# Designing a minibinder against an archaeal cysteine hydrolase

The target is a cysteine hydrolase from a Candidatus Methanomethylophilaceae archaeon.

Target sequence: MGSDGHMQDPLNGFSDRKVALIIIDVQNKFVDPEGPVMGSLMKRMGRINEAADAFRRTGNPVVVVLFDGDSHNPGGENPDGLVDGLRTSETDEFVHKSYMNSFRETDLEEVVKKHGCTGVVLAGLVAQYCVISTYYAAFDHGLVPYMLKGGIASNIEEKADSVERICKCVGMEDILGNVNFSGKA

Starting binder: SDVDNSTPEDRDEARAFLRRMKEIYAPEGLDDPEDRRIMFILMFGDLRADFPNMSDAQIRAIIEEIVQ

In silico complex, binder last:
């Protein structure tokens, strides 16, 4: 009987957890201006920026992950660059990757842990590829993963919805209720 | 220049790796053109990282073979 309350924490201690926001692959080369990924991202960009602003205002880290390795992809004039509308700051960390798993052969674990984080909140694209791959990889790196509710995009909306249903998600109310997000900046 | 220094063995290994990657990440196939574009970009990253002696042109040719 006495342990039931502890087993009813669906967010695995999020309210006390120091977390980094990880924004994955929000780059022009992944987003056809007329295509489904752009539509999906535009619906979610406001949420991603809102979360990033909250992290920055309270001194919590924001890490922007960039996919390398396509110098010949014709994604317009700046294919590797960030999609217009995503806000960044001088305090943001930048991590480059070549694999779907954002931890694989990158500094991501080191960057997150140097800030004292034991968890990560994931946003960006593509839900069924890099985002979910990074989510499940986090455990092997000693980090508790969460999806930013309404912050993961896909070329197929049904897959973004499915990822949010099977993965742990946190919304803005959860973030703002986290003890590490109390009014400092 | 984009000079290819890969061996036939390198190219066979790259093909096998990409076929497995496709099976894992796109088991329903890549009929959707935008899904093919996304997977192409992801495969390009993997091959460039894993096969540094392979030219970008050779990497593209192998990916085109696999995503069709």

All structures and binding effects here are computed predictions, untested by experiment.

## 1. What happens when Arg37 changes to Val and Ile41 to Asn?

Predicted affinity falls sharply from the baseline, the best design so far, which stays in place. In the binder's second helix, Ile41 rests against the target's Lys29, Phe30 and Phe67, while Arg37 only grazes the target. The candidate has no reliable modeled pose. Placing polar asparagine against aromatic rings may be the cause, but the substitutions are not tested separately.

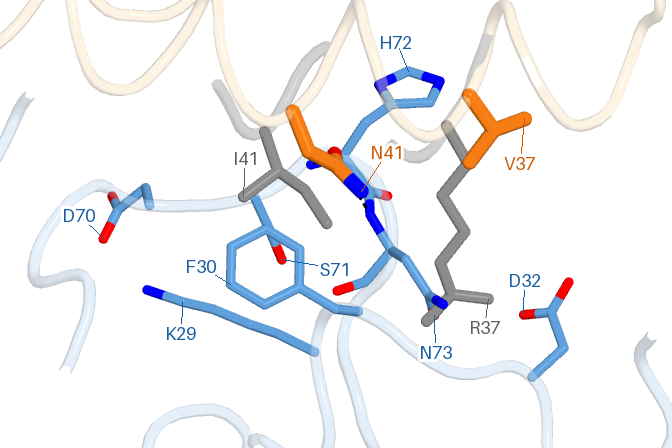
Arg37 to Val and Ile41 to Asn near target Lys29, Phe30 and Asp32, with old side chains gray, new ones orange and target residues blue. The close-ups each come from a single predicted structure, whose polar contacts are dashed; the text goes by what most predictions agree on, which may be fewer bonds.

## 2. How does Leu42 to Ser fare?

Computed binding goes down steeply, and the substitution is dropped. Leu42, in the second helix, sits among the target's Phe30, Phe67, Met100 and Tyr129. With serine, the binder cannot be placed with confidence, probably because so short a side chain leaves this hydrophobic pocket unfilled.

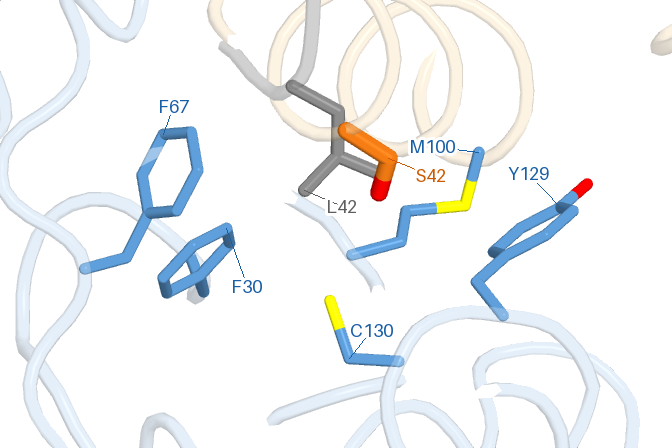
Leu42 to Ser among target Phe30, Phe67, Met100 and Tyr129.

## 3. What does Asp46 to Ser do?

Predicted affinity rises, making this candidate the baseline. Asp46, in the second helix, lies against target Tyr99 and shares a backbone-to-backbone hydrogen bond with target Ser98. Serine keeps both contacts and adds a side-chain hydrogen bond to the Ser98 backbone. A small, neutral hydroxyl seems to suit this spot better than a carboxylate.

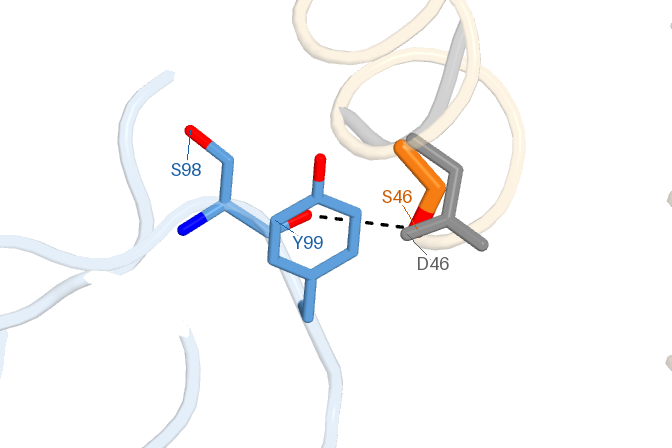
Asp46 to Ser beside target Ser98 and Tyr99.

## 4. What follows from Phe44 to Met with Gly45 to Arg?

The pair is expected to hurt badly and is discarded. Neither residue at binder position 44 holds a steady contact. Gly45 only brushes the target, whereas arginine presses against its Phe67, Asp68 and Ser98, with a salt bridge to Asp68 and a hydrogen bond to Ser98.

However, binder Ser46 loses its backbone-to-backbone bond, and binder Glu34 and Arg60 come away from target Val37 and His72, respectively. The bulky arginine may shift the second helix, though its effect is not isolated.

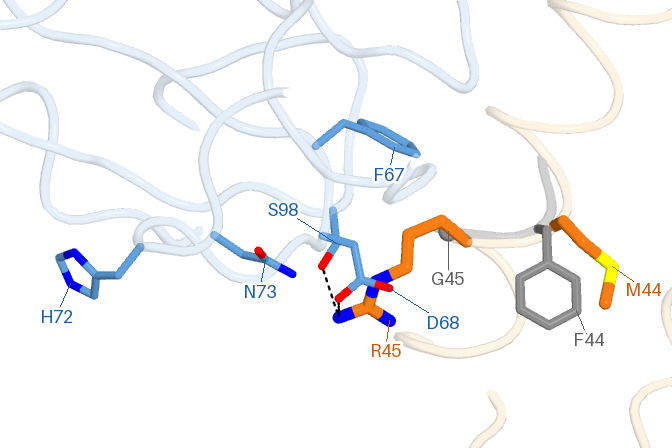
Phe44 to Met and Gly45 to Arg near target Phe67, Asp68 and Ser98.

## 5. What is the effect of Glu28 to Trp?

Predicted affinity falls a long way, so the baseline stands. Glu28, in a binder loop, lightly touches target Lys159, and tryptophan merely skims Lys159 and Tyr129. Binder Met21 loses its packing on target Met100, Tyr25 its hydrogen bond to target Ser133, and Asp50 its salt bridge to target Arg104. The large ring may unsettle the pose while removing a charge that complements the lysine.

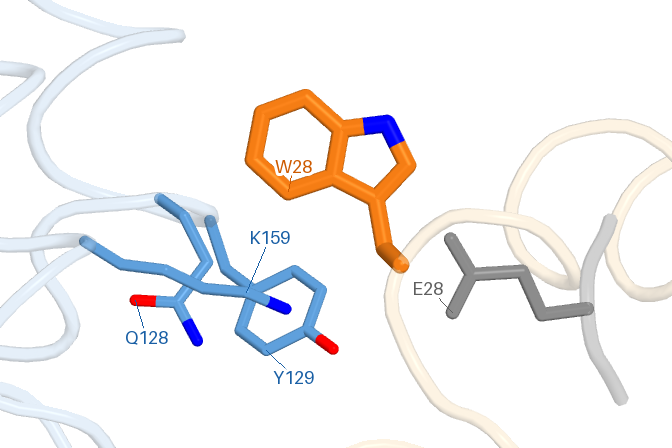
Glu28 to Trp near target Gln128, Tyr129 and Lys159, with the old binder laid onto the new pose.

## 6. How does Arg48 to Gln compare?

Computed binding stays about level, and the baseline is kept. Arg48, in the second helix, has little contact with target Asp70, while glutamine hydrogen-bonds to that residue's backbone. Binder Asp50 meanwhile loses its salt bridge to target Arg104, so gain and loss may cancel.

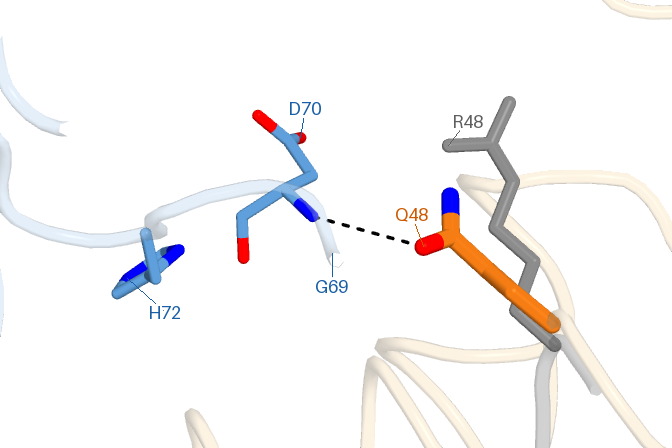
Arg48 to Gln near target Gly69, Asp70 and His72.

## 7. What happens with Leu42 to Gln?

Predicted affinity hardly moves, and leucine stays. Glutamine still packs against the target's Phe67, Met100 and Tyr129, though contact with Phe30 disappears, as does binder Asp50's salt bridge. Set beside the serine result, this suggests that filling the pocket matters more than being strictly nonpolar.

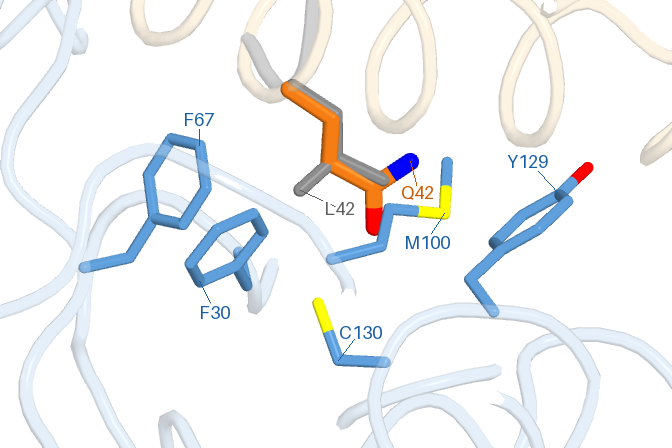
Leu42 to Gln among target Phe30, Phe67, Met100 and Tyr129.

## 8. What comes of Phe44 to Gly?

Computed binding is essentially unchanged, and the substitution is not adopted. Neither residue engages the target steadily here. Since the ring appears dispensable, Arg45 becomes the likelier source of the drop in candidate 4.

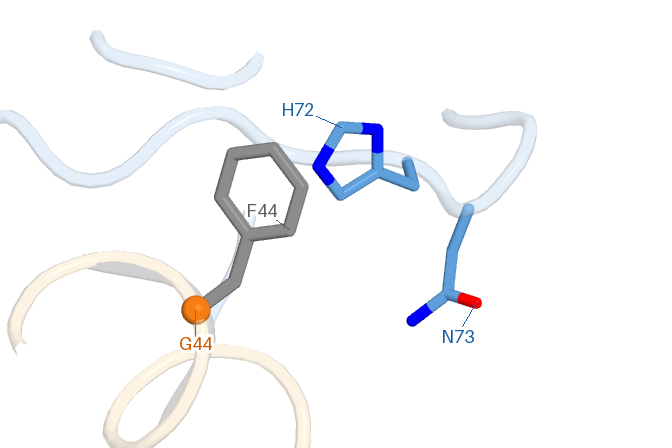
Phe44 to Gly near target His72 and Asn73.

## 9. How do Ile38 to Leu and Arg48 to Gln fare together?

Computed binding goes up, and both join the baseline. Ile38, in the second helix, contacts the target's Val126, Tyr129 and Asn155. Leucine, which branches farther from the backbone, keeps these and also reaches Phe30 and Val37. Binder Gln48 lies against target Gly69 and bonds to the Asp70 backbone, while binder Asp50 loses its salt bridge.

Gln48 alone makes little difference in candidate 6, so leucine's fuller hydrophobic packing is the likely benefit, although the two could act together.

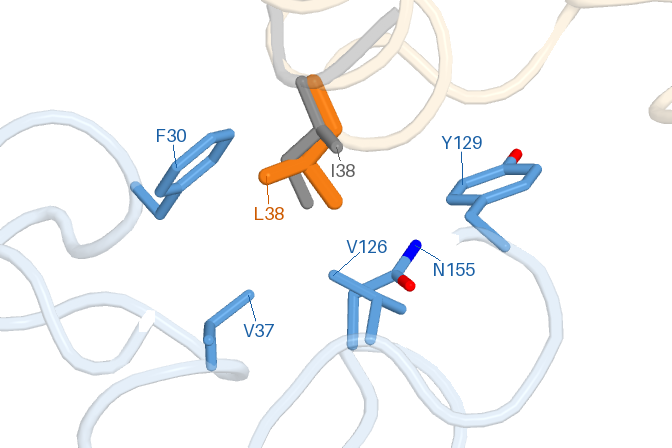
Ile38 to Leu among target Phe30, Val37, Val126, Tyr129 and Asn155.

## 10. What about Glu34 to Arg with Ala49 to Gln?

Predicted affinity falls markedly, and neither is kept. Binder Glu34 lies against the target's Pro36, Val37 and Asn155, but arginine retains only Pro36. Farther along the second helix, Gln49 turns alanine's faint contact with target Ser98 and Tyr99 into packing and hydrogen-bonds to target Glu105.

Binder Asp35 and Arg37 lose their hydrogen bonds to target Tyr129 and the Phe30 backbone, respectively. Loosening this end of the helix may outweigh the new contacts, but neither substitution can be singled out.

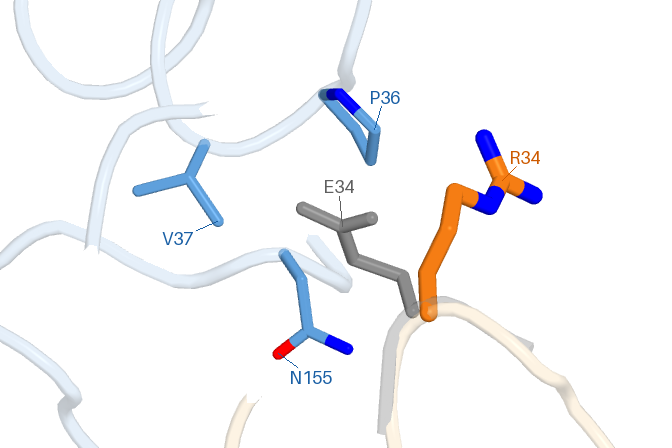
Glu34 to Arg near target Pro36, Val37 and Asn155.

## 11. What do Phe40 to Met and Asp56 to Asn do?

They are expected to make little difference, so the baseline remains. Neither position, in the binder's second and third helices respectively, has a lasting target contact before or after. Binder Tyr25 loses its packing on target Ser133, and binder Arg60 its hydrogen bond to target His72, at no evident cost.

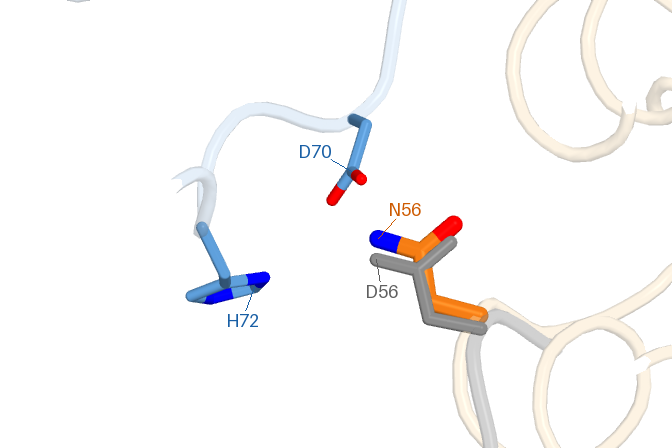
Asp56 to Asn near target Asp70 and His72.

## 12. How does Leu38 to Trp turn out?

Computed binding goes down drastically, and leucine is retained. It nestles among the target's Phe30, Val37, Val126, Tyr129 and Asn155, whereas the tryptophan candidate yields no dependable pose. A pocket that accepts isoleucine and leucine is probably too tight for a rigid double ring.

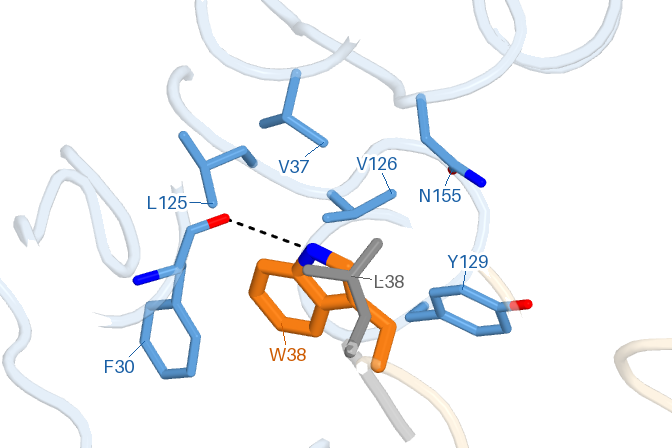
Leu38 to Trp among target Phe30, Val37, Val126, Tyr129 and Asn155.

## 13. What results from Leu42 to Phe?

Predicted affinity holds roughly steady, leaving the baseline as it is. Phenylalanine keeps leucine's contacts with the target's Phe30, Phe67, Met100 and Tyr129 and extends to Cys130. This pocket seems to have room for a ring without rewarding the extra bulk.

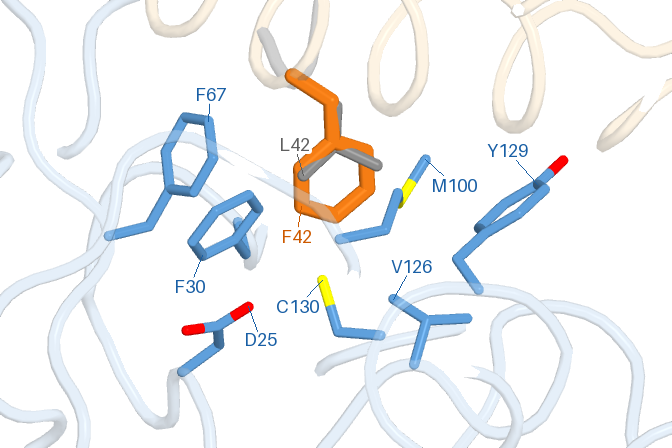
Leu42 to Phe among target Phe30, Phe67, Met100, Tyr129 and Cys130.

## 14. What does Phe17 to Ile do?

Computed binding is much the same, and phenylalanine stays. In the binder's first helix, Phe17 just grazes target Arg104, and isoleucine makes no steady contact. Binder Ala49 gains packing on target Tyr99 while binder Met21 loses it on target Met100, possibly an even trade.

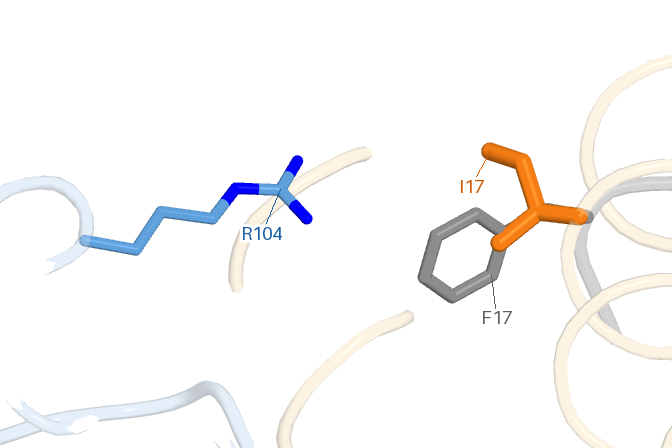
Phe17 to Ile near target Arg104.

## 15. What is the effect of Gln48 to Asn?

This is expected neither to help nor to hurt, and glutamine is kept. The shorter asparagine gives up both the contact with target Gly69 and the hydrogen bond to the target's Asp70 backbone. These interactions apparently add little, which supports Leu38 as the main contributor in candidate 9.

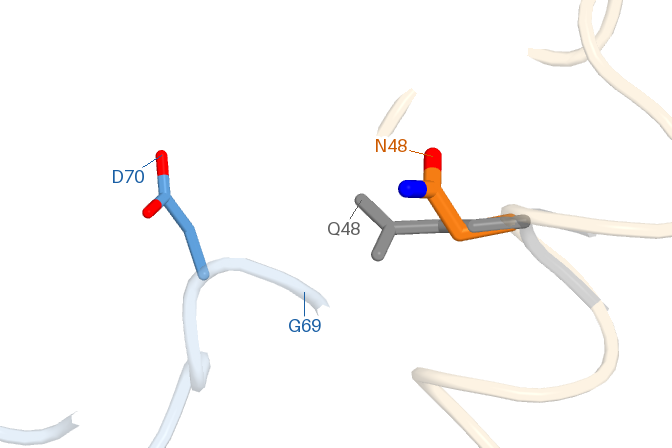
Gln48 to Asn near target Gly69 and Asp70.

## 16. How does Phe40 to Tyr compare?

Predicted affinity barely shifts, so the candidate is set aside. Binder Phe40 has no stable target contact, while tyrosine rests against target His72. Binder Arg60 loses its hydrogen bond to the same histidine, so one contact may simply replace another.

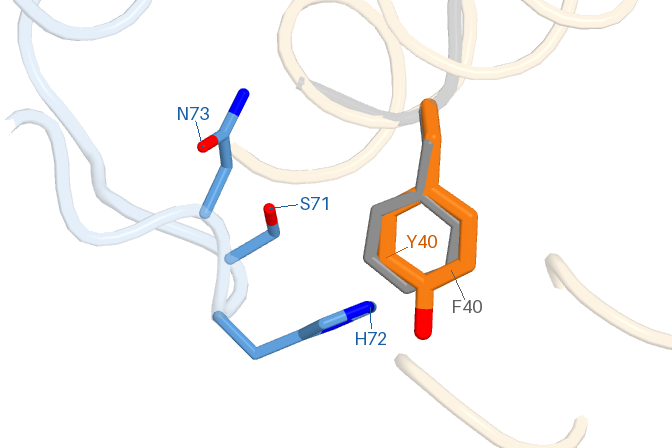
Asp-free ring position Phe40 to Tyr near target Ser71, His72 and Asn73.

## 17. What happens when Asp50 changes to Met?

The substitution is expected to help and enters the baseline. Asp50, in the second helix, touches and hydrogen-bonds to target Tyr99, having already lost its salt bridge to target Arg104. Methionine keeps only the packing. The contacts alone do not explain the gain, but a flexible nonpolar chain may suit the tyrosine ring better than a charge that is costly to strip of water.

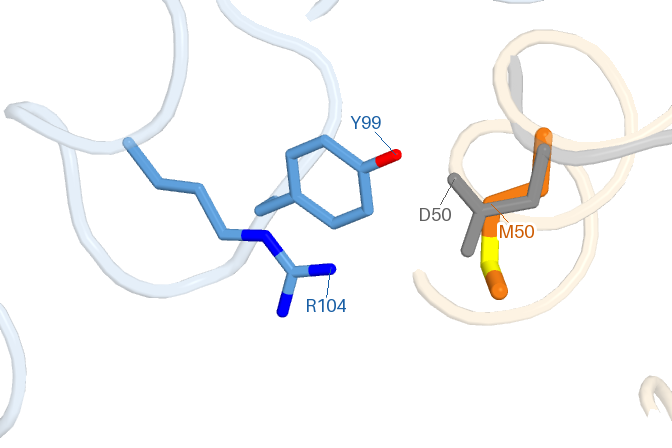
Asp50 to Met near target Tyr99 and Arg104.

## 18. What comes of Ser1 to Asn?

Computed binding shows no clear change, and serine remains. At the binder's N-terminus, neither small polar residue makes steady contact with the target.

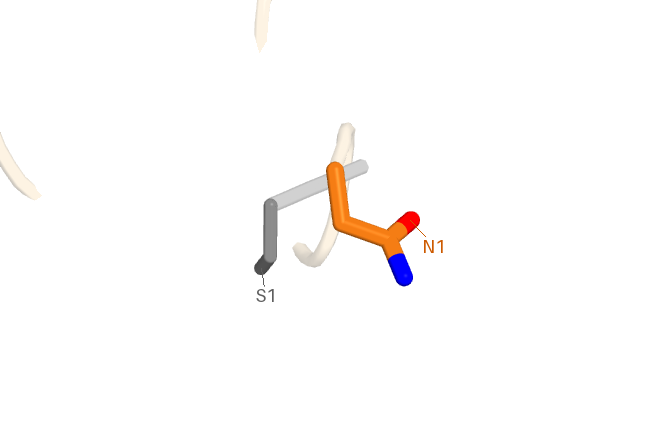
Ser1 to Asn, with no target residue close enough to be drawn.

## Which design ranks highest overall?

Candidate 17 does, carrying Ile38 to Leu, Asp46 to Ser, Arg48 to Gln and Asp50 to Met. Its predicted affinity is far above the starting binder's, and its interface is modeled with confidence.

Final binder: SDVDNSTPEDRDEARAFLRRMKEIYAPEGLDDPEDRRLMFILMFGSLQAMFPNMSDAQIRAIIEEIVQ

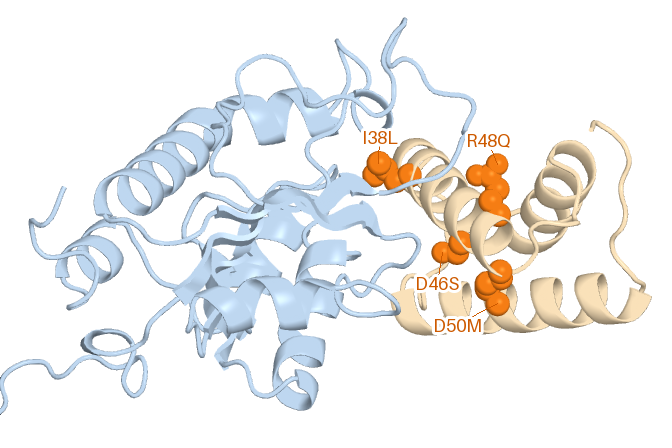
The whole final complex, with the target pale blue, the binder pale orange and side chains that differ from the start as orange spheres.

## What does this target want from a binder?

The predictions favor a helix that fills the hydrophobic surface around the target's Phe30, Phe67, Met100, Val126 and Tyr129. Binder position 38 does best with leucine, and position 42 needs enough bulk, with leucine, glutamine and phenylalanine performing alike. Binder Met39 and Ile41 complete this face, supported by Met21 and Tyr25 from the first helix. Beside target Ser98 and Tyr99, neutral residues are favored over aspartate: a small hydrogen-bonding serine at binder position 46 and methionine at 50.

Polar contacts around this core appear worth preserving: binder Glu28 with target Lys159, Asp35 with target Tyr129 and Asn155, and Arg37 with the target's backbone at Lys29 and Phe30. Binder positions 1, 17, 40, 44, 48 and 56 look more tolerant.

The models argue against serine at binder position 42 and tryptophan at 28 or 38. Asn41, Arg45 and Arg34 are also suspect, though each appears only alongside another substitution. New contacts tend to improve predicted binding only when the main helix stays seated.